Residue-by-residue notes on a minibinder for the KEOPS complex Pcc1 subunit from Halolamina

The target is the tRNA threonylcarbamoyladenosine modification (KEOPS) complex Pcc1 subunit from Halolamina.

Target sequence, possibly one domain of the protein: MSEATESSHEATLTTTHEDSRAVAAALAPDNTDAMTTSVDGEQVRTTIVREDAGGLAASVDDYLVNLTVADAVCETARDTTQP

Starting minibinder: DDAVLFAEDTKGGLTARVVFDIGDDDHLAVIILDDDDNVILRIRLPFIKLDEIDRVDAEIEEDPKDKNRVTVTIEIYDKNGKRTYEIELRLRLD

Backbone model:
Amino acid sequence: MSEATESSHEATLTTTHEDSRAVAAALAPDNTDAMTTSVDGEQVRTTIVREDAGGLAASVDDYLVNLTVADAVCETARDTTQP
Amino acid sequence: DDAVLFAEDTKGGLTARVVFDIGDDDHLAVIILDDDDNVILRIRLPFIKLDEIDRVDAEIEEDPKDKNRVTVTIEIYDKNGKRTYEIELRLRLD
């Protein structure tokens, strides 16, 4: 077992979105090496691993900002494609 | 200051607290405190308004194999019964 896992702090965040695949795709360019995102039905699930709690909190905040933008972009794209 | 407490659990030298913080930008927050009341972690949760929250469950679980590891699980439900957030934090105390 990896020794880094013993010293690591982890957060797994699961959120529900109507178009989870579009949201996850919009997130992918912004996700760092510390983040792994997957889709399960209407749920987007991201696991974040950092070496300390301060780094974890910062990464979670960045992720949630990016998630908010991704959700807004997906909604805006639907609106602008309507004739 | 203005805050609505939704859930709190204390175990293993940690307190997990879920509050709705009312101020310039109202938001739900998860706060993890040590036994000296220092904030170890504060996570701001978007997407949910105060009047949409039905129930918050917060639970600290000590790792039976390693007393220096704890898991904090938080589940937030809206008034339609939808679980809008499921958050699992795996933290190390040393």
């Amino acid at each position: 077992m990896s020794e880094a896992t013993e010293s690591s702090h982890e957060a797994t965040l699961t959120t529900t979105h109507e178009d989870s695949r579009a949201v996850a795709a919009a997130l992918a360019p912004d996700n760092t090496d510390a983040m792994t995102t997957s889709v399960d039905g209407e749920q987007v699930r991201t696991t974040i691993v950092r070496e300390d709690a301060g780094g974890l909190a910062a990464s979670v905040d960045d992720y949630l900002v990016n998630l908010t933008v991704a959700d807004a972009v997906c909604e805006t794209a639907r609106d602008t494609t309507q004739p | 200051d203005d805050a609505v407490l939704f859930a709190e659990d204390t175990k293993g030298g940690l307190t997990a607290r879920v509050v709705f913080d009312i101020g310039d930008d109202d938001h739900l927050a998860v706060i993890i405190l040590d036994d000296d009341d220092n904030v170890i972690l504060r996570i701001r949760l978007p997407f949910i308004k105060l009047d949409e929250i039905d129930r918050v469950d917060a639970e600290i679980e000590e790792d039976p194999k390693d007393k220096n590891r704890v898991t904090v699980t938080i589940e937030i439900y809206d008034k339609n019964g939808k679980r809008t957030y499921e958050i699992e934090l795996r933290l190390r105390l040393d």

Every structure and every binding effect described here was computed, and none of it was measured.

1. The first mutant carried L41H, I87N and L91T, tried on the starting design, which was the first incumbent. Within the binder, these changes were predicted to decrease its affinity for the target by a large margin, so the incumbent stayed. Leu41, on strand 4, had rested on the target's helix residues Ala53 and Ala57; His41 still did, and reached Leu56 too. On strand 7, Asn87 kept Ile87's contact with the target's Leu13, while Thr91 swapped Leu91's packing on His9 for a hydrogen bond. The likely problem is polarity: contacts survived, but greasy side chains had given way to polar ones. The three replacements can't be separated.

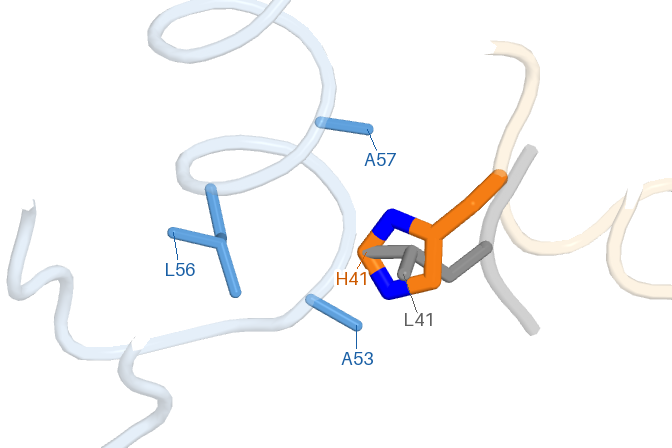
Close-up of L41H near the target's Ala53, Leu56 and Ala57, with the old side chain in gray, the new one in orange and the target in blue. Here and below, any dashes link polar atoms that lie close in one sampled model; the text goes by what most predictions agree on, which may be fewer bonds.

2. The next mutant combined F47W, E88Q and R92W. Carrying them, the binder was predicted to be about unchanged in binding relative to the incumbent, which was kept. Phe47, in a loop, had sat against the target's Leu67 and Thr68; Trp47 leaned on Leu64 instead. Gln88 kept the backbone pairing with Thr12 that Glu88 had made. Trp92 still covered Ser7, but the backbone hydrogen bond from position 92 to His9 was gone. One large aromatic replacing another at 47 probably preserved much of the greasy contact with the helix.

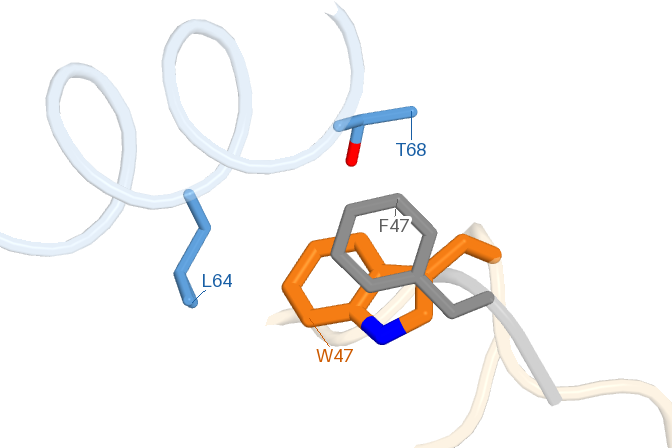
Close-up of F47W near the target's Leu64 and Thr68, with the old binder laid onto the new pose.

3. This mutant had K82R, E88D and L91H. Following these replacements, the binder was predicted to bind the target far less tightly, and the incumbent stayed. The whole pose shifted. Lys82 had packed on the target's Thr16, but Arg82 held nothing steadily. Asp88 touched Thr12 without the backbone pairing seen with Glu88, and His91 made only glancing contact with the target's His9, where Leu91 had packed. Leu89 also came away from Ala11. A plausible reason is the loss of a greasy side chain at 91, though the shared shift prevents assigning blame.

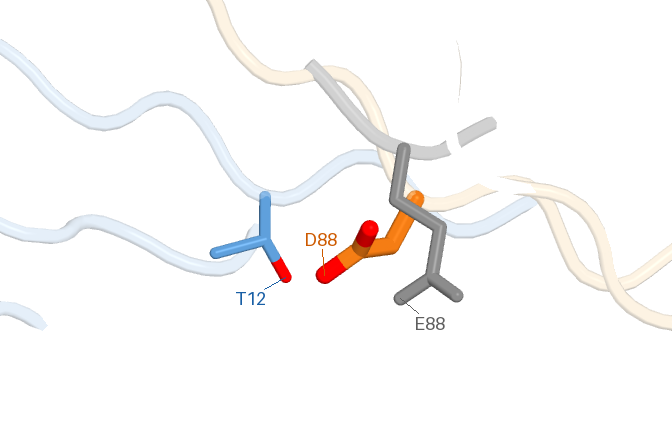
Close-up of E88D near the target's Thr12.

4. Here the replacements were L41F and R69H. The takeaway for the pair: predicted binding held about steady, and the incumbent was retained. Phe41 stayed on Ala53 and Ala57 and added Leu56. Arg69, on strand 6, had only brushed the target's Glu6; the side chain of His69 hydrogen-bonded to the backbone of Ser8. Meanwhile Arg90 lost its packing on Glu10. Phe41 is as greasy as leucine but bigger, which probably explains why the helix surface tolerated it.

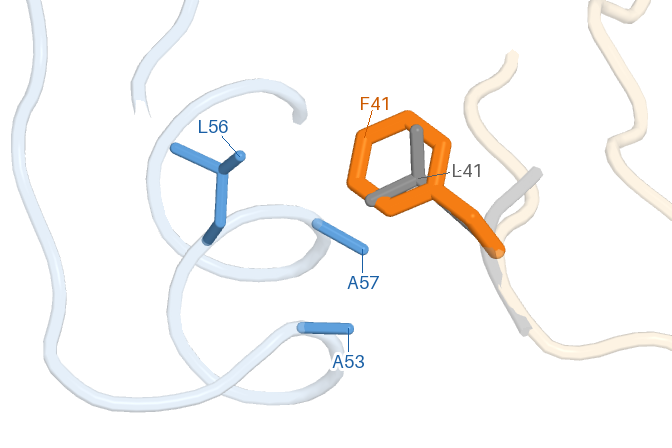
Close-up of L41F near the target's Ala53, Leu56 and Ala57.

5. N68K and T84M were tried together. All told, this mutant was predicted to bind the target about as strongly as the incumbent, which stayed in place. Residue 68, in a loop, had no steady target contact as either asparagine or lysine. Thr84, at the start of strand 7, had lain loosely along the target's Thr14, Thr15 and Thr16; with Met84, the backbone there paired with Thr16, and the backbone of Arg83 bonded to Thr16 as well. Those extra bonds brought no clear predicted gain, and the contacts don't say why.

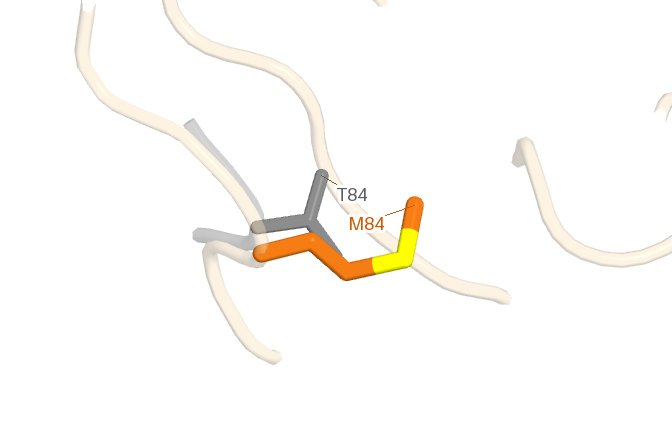
Close-up of T84M, where no target residue is close enough to be drawn.

6. This mutant changed three strand 7 neighbors: I87K, L89I and R90H. Its binding strength was predicted to be far lower than the incumbent's, and the incumbent stayed. Before, Ile87 had packed on the target's Leu13, Leu89 on Ala11, and Arg90 on Glu10, where it also paired backbone to backbone. Afterward the prediction gave no trustworthy placement of the binder, so there are no new contacts to compare. Putting a charged lysine where isoleucine had met Leu13 is a reasonable suspect, but the other two replacements can't be cleared.

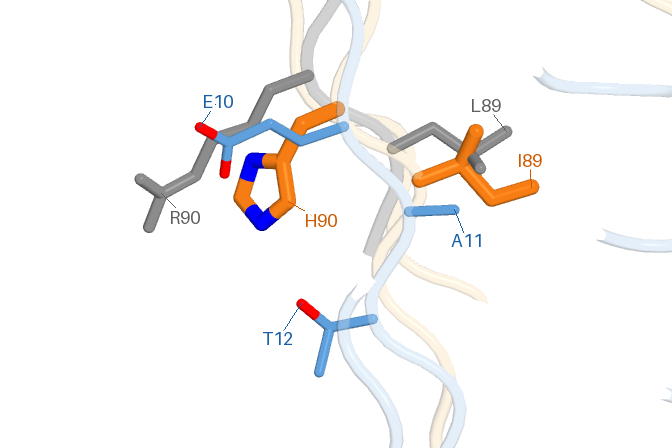
Close-up of R90H and L89I near the target's Glu10, Ala11 and Thr12, with the mutant laid onto the earlier design's pose.

7. L89F and R92P came next, both on strand 7. Within the binder, the pair was predicted to increase its affinity for the target, so this mutant became the new incumbent. Phe89 stayed on the target's Ala11, as Leu89 had. Arg92 had packed on Ser7 and made a backbone hydrogen bond to His9; Pro92 packed on His9 instead. Elsewhere, Ile43 added contact with Ala57, and the side chain of Arg69 bonded to the backbone of Ser8. The larger aromatic at 89 may cover the small Ala11 better, but the two replacements were not tested apart.

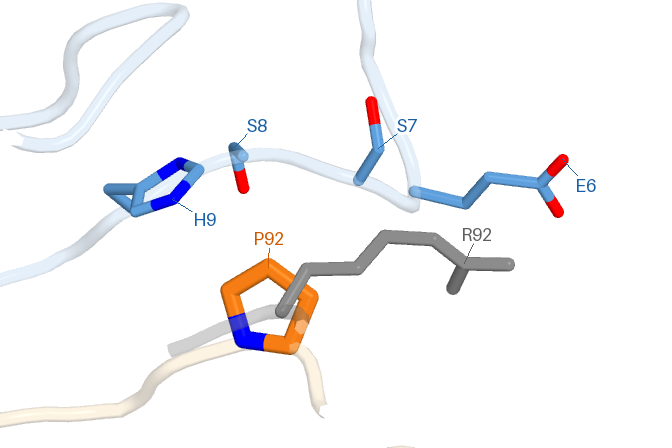
Close-up of R92P near the target's Glu6, Ser7, Ser8 and His9.

8. On that new incumbent, I43V and R44K were tried on strand 4. Carrying them, the binder was predicted to be about unchanged in binding, and the incumbent stayed. Val43 kept Ile43's packing on the target's Ala57 and Val60. Lys44, like Arg44, only skimmed Asp61 and Leu64. Both replacements were conservative: valine is slightly smaller but still greasy, and lysine keeps the positive charge near Asp61.

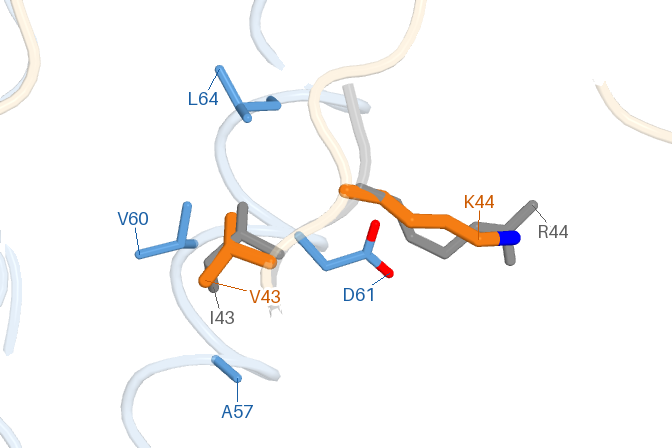
Close-up of I43V and R44K near the target's Ala57, Val60, Asp61 and Leu64.

9. This mutant had R44Y and R69T. Following them, the binder was predicted to bind the target about as tightly as the incumbent, which was kept. Tyr44 made a backbone hydrogen bond to the target's Asp61, where Arg44 had made only loose contact. Thr69 lost the side-chain hydrogen bonds that Arg69 had made to the backbones of Glu6 and Ser8. Threonine is much shorter than arginine, which likely accounts for the lost reach; evidently that loss was affordable, or was offset at 44.

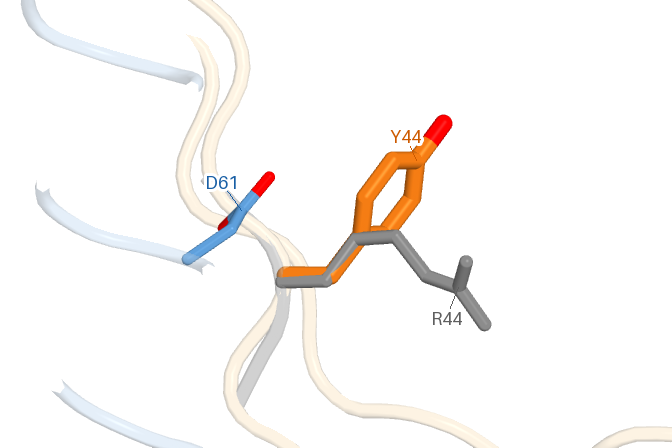
Close-up of R44Y near the target's Asp61.

10. A3I, I48G and K49R all lay away from the target, the first on strand 1 and the others in a loop. The takeaway: binding was predicted to improve, and this mutant became the incumbent. None of the three positions had a steady target contact before or after. Tyr85 gained packing on the target's Leu64, while Phe47 let go of Thr68. That exchange doesn't explain the improvement, and nothing shows which replacement mattered.

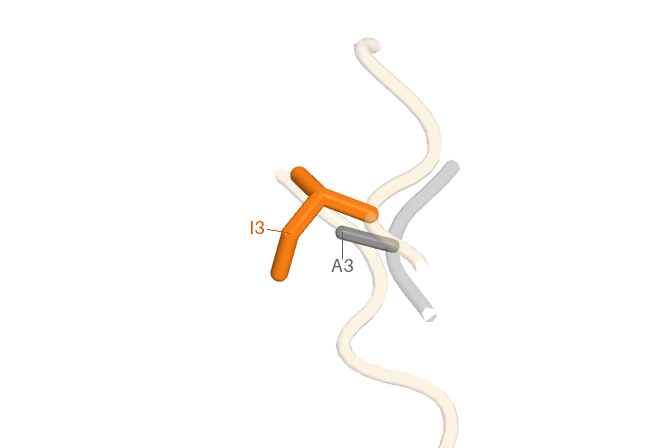
Close-up of A3I, where no target residue is close enough to be drawn.

11. F20R and T84M followed. All told, this mutant was predicted to bind the target more weakly, so the incumbent remained. Residue 20, on strand 2, touched nothing on the target as phenylalanine or arginine, and Met84 stayed as loosely placed along Thr14, Thr15 and Thr16 as Thr84 had been. Leu41 lost its packing on Ala57. Since T84M had been roughly neutral alongside N68K, F20R is the likelier culprit, though the contacts don't show how it would act.

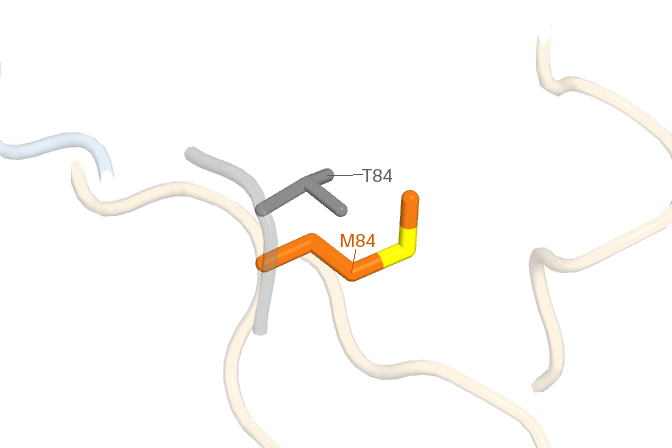
Close-up of T84M, where no target residue is close enough to be drawn.

12. R44K returned, this time with N68K. Binding strength for this mutant was predicted to be about level with the incumbent's, and the incumbent stayed. Lys44 made a backbone hydrogen bond to the target's Asp61, where Arg44 had only skimmed it. Lys68 remained off the target. Tyr85 lost its packing on Leu64. Keeping a positive charge near Asp61 fits the flat result, but Tyr44 had also been tolerated, so that charge doesn't look essential.

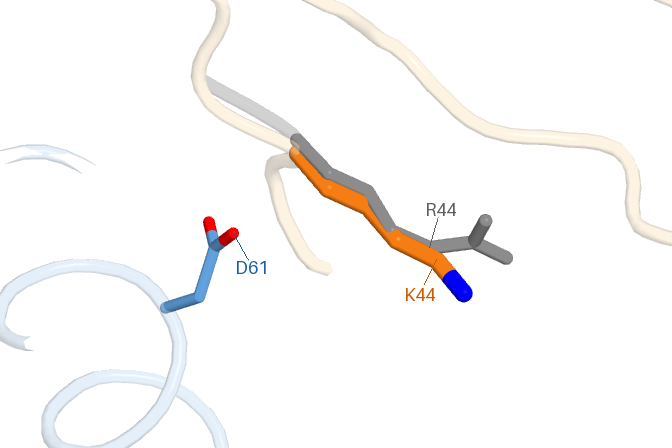
Close-up of R44K near the target's Asp61.

13. This mutant carried R83Q and R90K. Within the binder, the pair was predicted to leave its affinity for the target about the same, and the incumbent was kept. Gln83 touched the target's Thr16 as lightly as Arg83 had. Lys90 preserved the backbone pairing with Glu10 but lost Arg90's packing and salt bridge there. The surviving backbone pairing may be what matters more at this position.

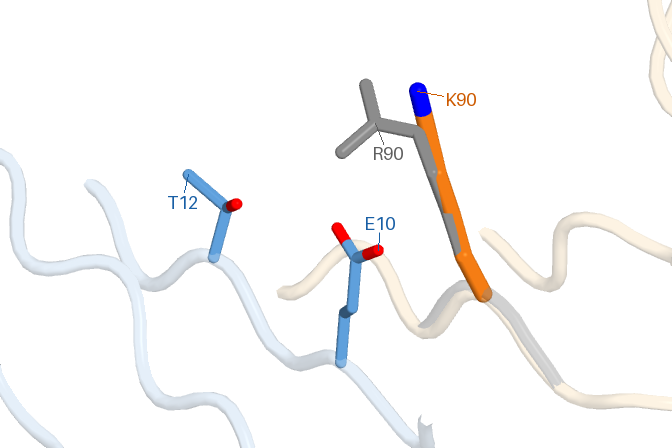
Close-up of R90K near the target's Glu10 and Thr12.

14. D35K and D66N were both loop replacements. Carrying them, the binder was predicted to be about unchanged in binding relative to the incumbent, which stayed. Lys35 had no steady target contact, and neither had Asp35. Asn66 came lightly against the target's Glu6, and the side chain of Arg69 bonded to Glu6's backbone, while Tyr85 lost Leu64. Removing a negative charge near Glu6 might have been expected to help, but any such effect was too small to show.

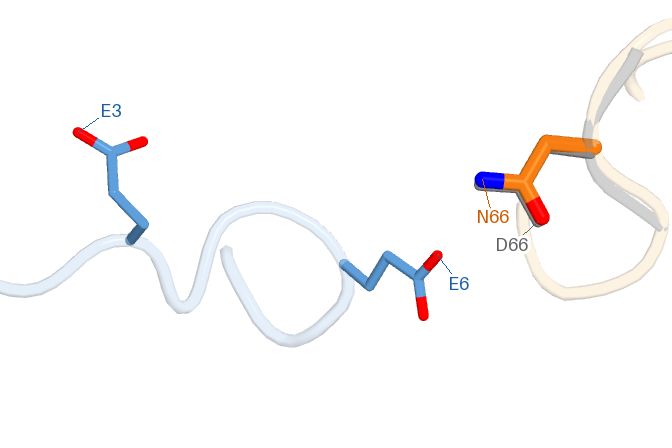
Close-up of D66N near the target's Glu3 and Glu6.

15. I43V, L45I and D66N were combined next. Following them, the binder was predicted to bind about as tightly as the incumbent, which stayed. Val43 again held the target's Ala57 and Val60, and Ile45 touched Leu64 as lightly as Leu45 had. Arg69's side chain gained hydrogen bonds to the backbones of Thr5 and Glu6, but Leu41 lost Ala53 and Ala57. The strand 4 replacements swapped one greasy side chain for another, which probably kept the cost low.

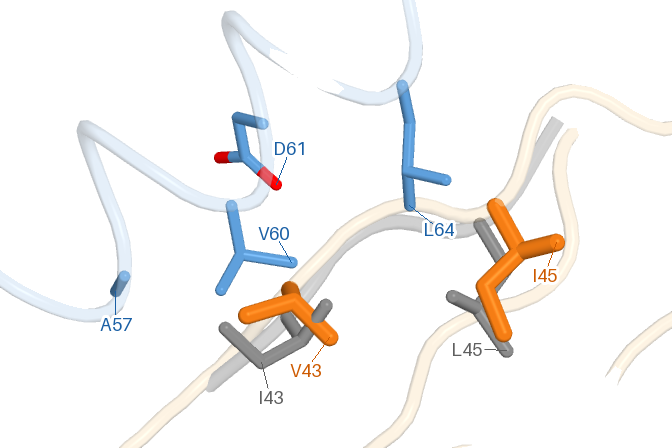
Close-up of I43V and L45I near the target's Ala57, Val60, Asp61 and Leu64.

16. This mutant had D37G and Y85I. The takeaway: predicted binding held about steady, and the incumbent was retained. Residue 37, in a loop, made no steady target contact either way. Tyr85, on strand 7, had packed on the target's Thr15 and Leu64; Ile85 kept Thr15 but lost Leu64. Isoleucine is smaller yet still greasy, which may be enough here.

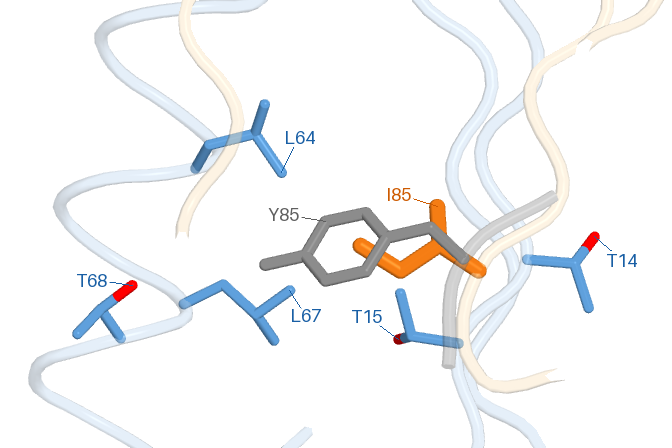
Close-up of Y85I near the target's Thr14, Thr15, Leu64, Leu67 and Thr68.

17. I40V and K82R were tried together. All told, this mutant was predicted to bind the target about as strongly as the incumbent, which stayed. Val40, on strand 4, grazed Ala53 just as Ile40 had. Arg82 lost Lys82's packing on the target's Thr16. That contact therefore looks dispensable, perhaps because it lies at the end of a strand pairing that holds without it.

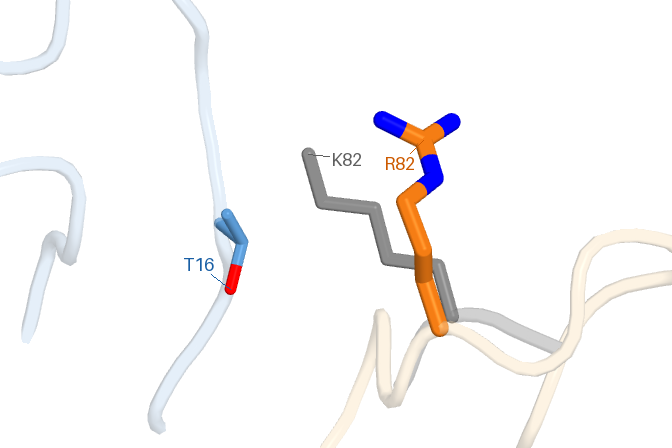
Close-up of K82R near the target's Thr16.

18. T84M was joined by F89L and P92R, which restored the starting residues at 89 and 92. Binding strength for this mutant was predicted to be lower than the incumbent's, so the incumbent stayed. Leu89 still packed on the target's Ala11, but Arg92 moved onto Glu6, leaving Ser7 and His9. Ile43 lost Ala57, Tyr85 lost Leu64, and Arg69 lost its bond to Ser8's backbone. New contacts, including a salt bridge from Arg49 to Asp71, didn't compensate. This agrees with the earlier gain from Phe89 and Pro92 together, though T84M may have contributed.

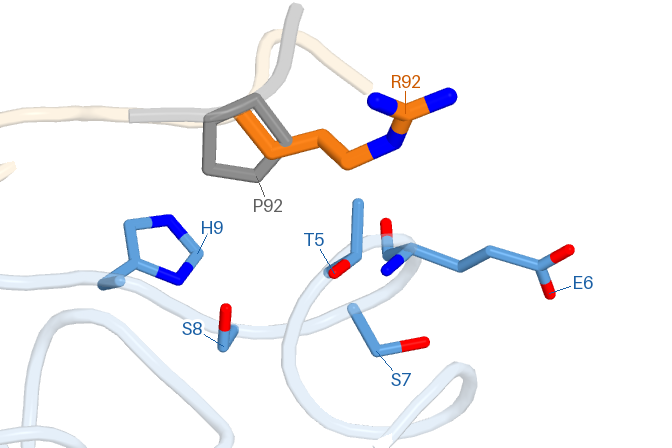
Close-up of P92R near the target's Thr5, Glu6, Ser7, Ser8 and His9.

The overall best was the mutant from paragraph 10, which carries A3I, I48G, K49R, L89F and R92P. It was predicted to bind better than the starting design.

Final sequence: DDIVLFAEDTKGGLTARVVFDIGDDDHLAVIILDDDDNVILRIRLPFGRLDEIDRVDAEIEEDPKDKNRVTVTIEIYDKNGKRTYEIEFRLPLD

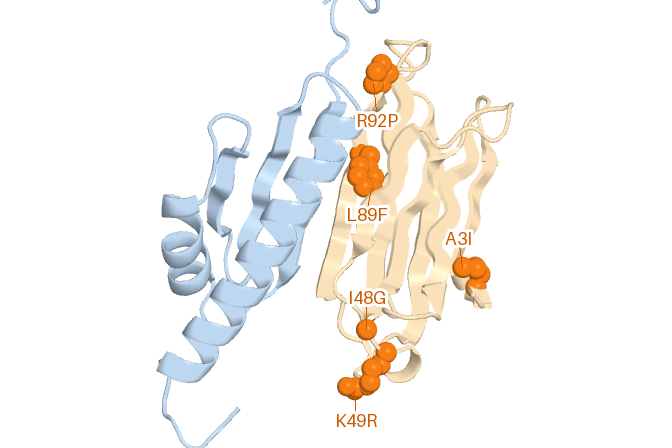
The whole final complex, with the target in pale blue, the binder in pale orange and the side chains that differ from the start shown as orange spheres.

What does this target want from a binder? The predictions favor a strand 7 that pairs along the target's edge from Glu10 to Thr14, with backbone bonds at 86, 88 and 90. Between them, 87 and 91 look best left greasy, facing Leu13 and His9: polar or charged replacements there appeared only in mutants with large predicted losses, though always in company. Phe89 with Pro92 is the favored pairing, its credit unshared out. At 88, Glu and Gln both fit, while Asp appeared only in a poor mutant. At 90, Arg or Lys will do; His is untested apart from a failed group.

Against the target's helix, 41 and 43 want greasy side chains: Leu or Phe at 41, Ile or Val at 43. A large aromatic suits 47, and 85 accepts Tyr or Ile. Positions 44, 69 and 82 are forgiving, so they are poor places to look for big gains.

Finally, don't ignore residues that never touch the target. The replacements at 3, 48 and 49 came with a predicted gain, and F20R with a predicted loss, and the contacts explain neither.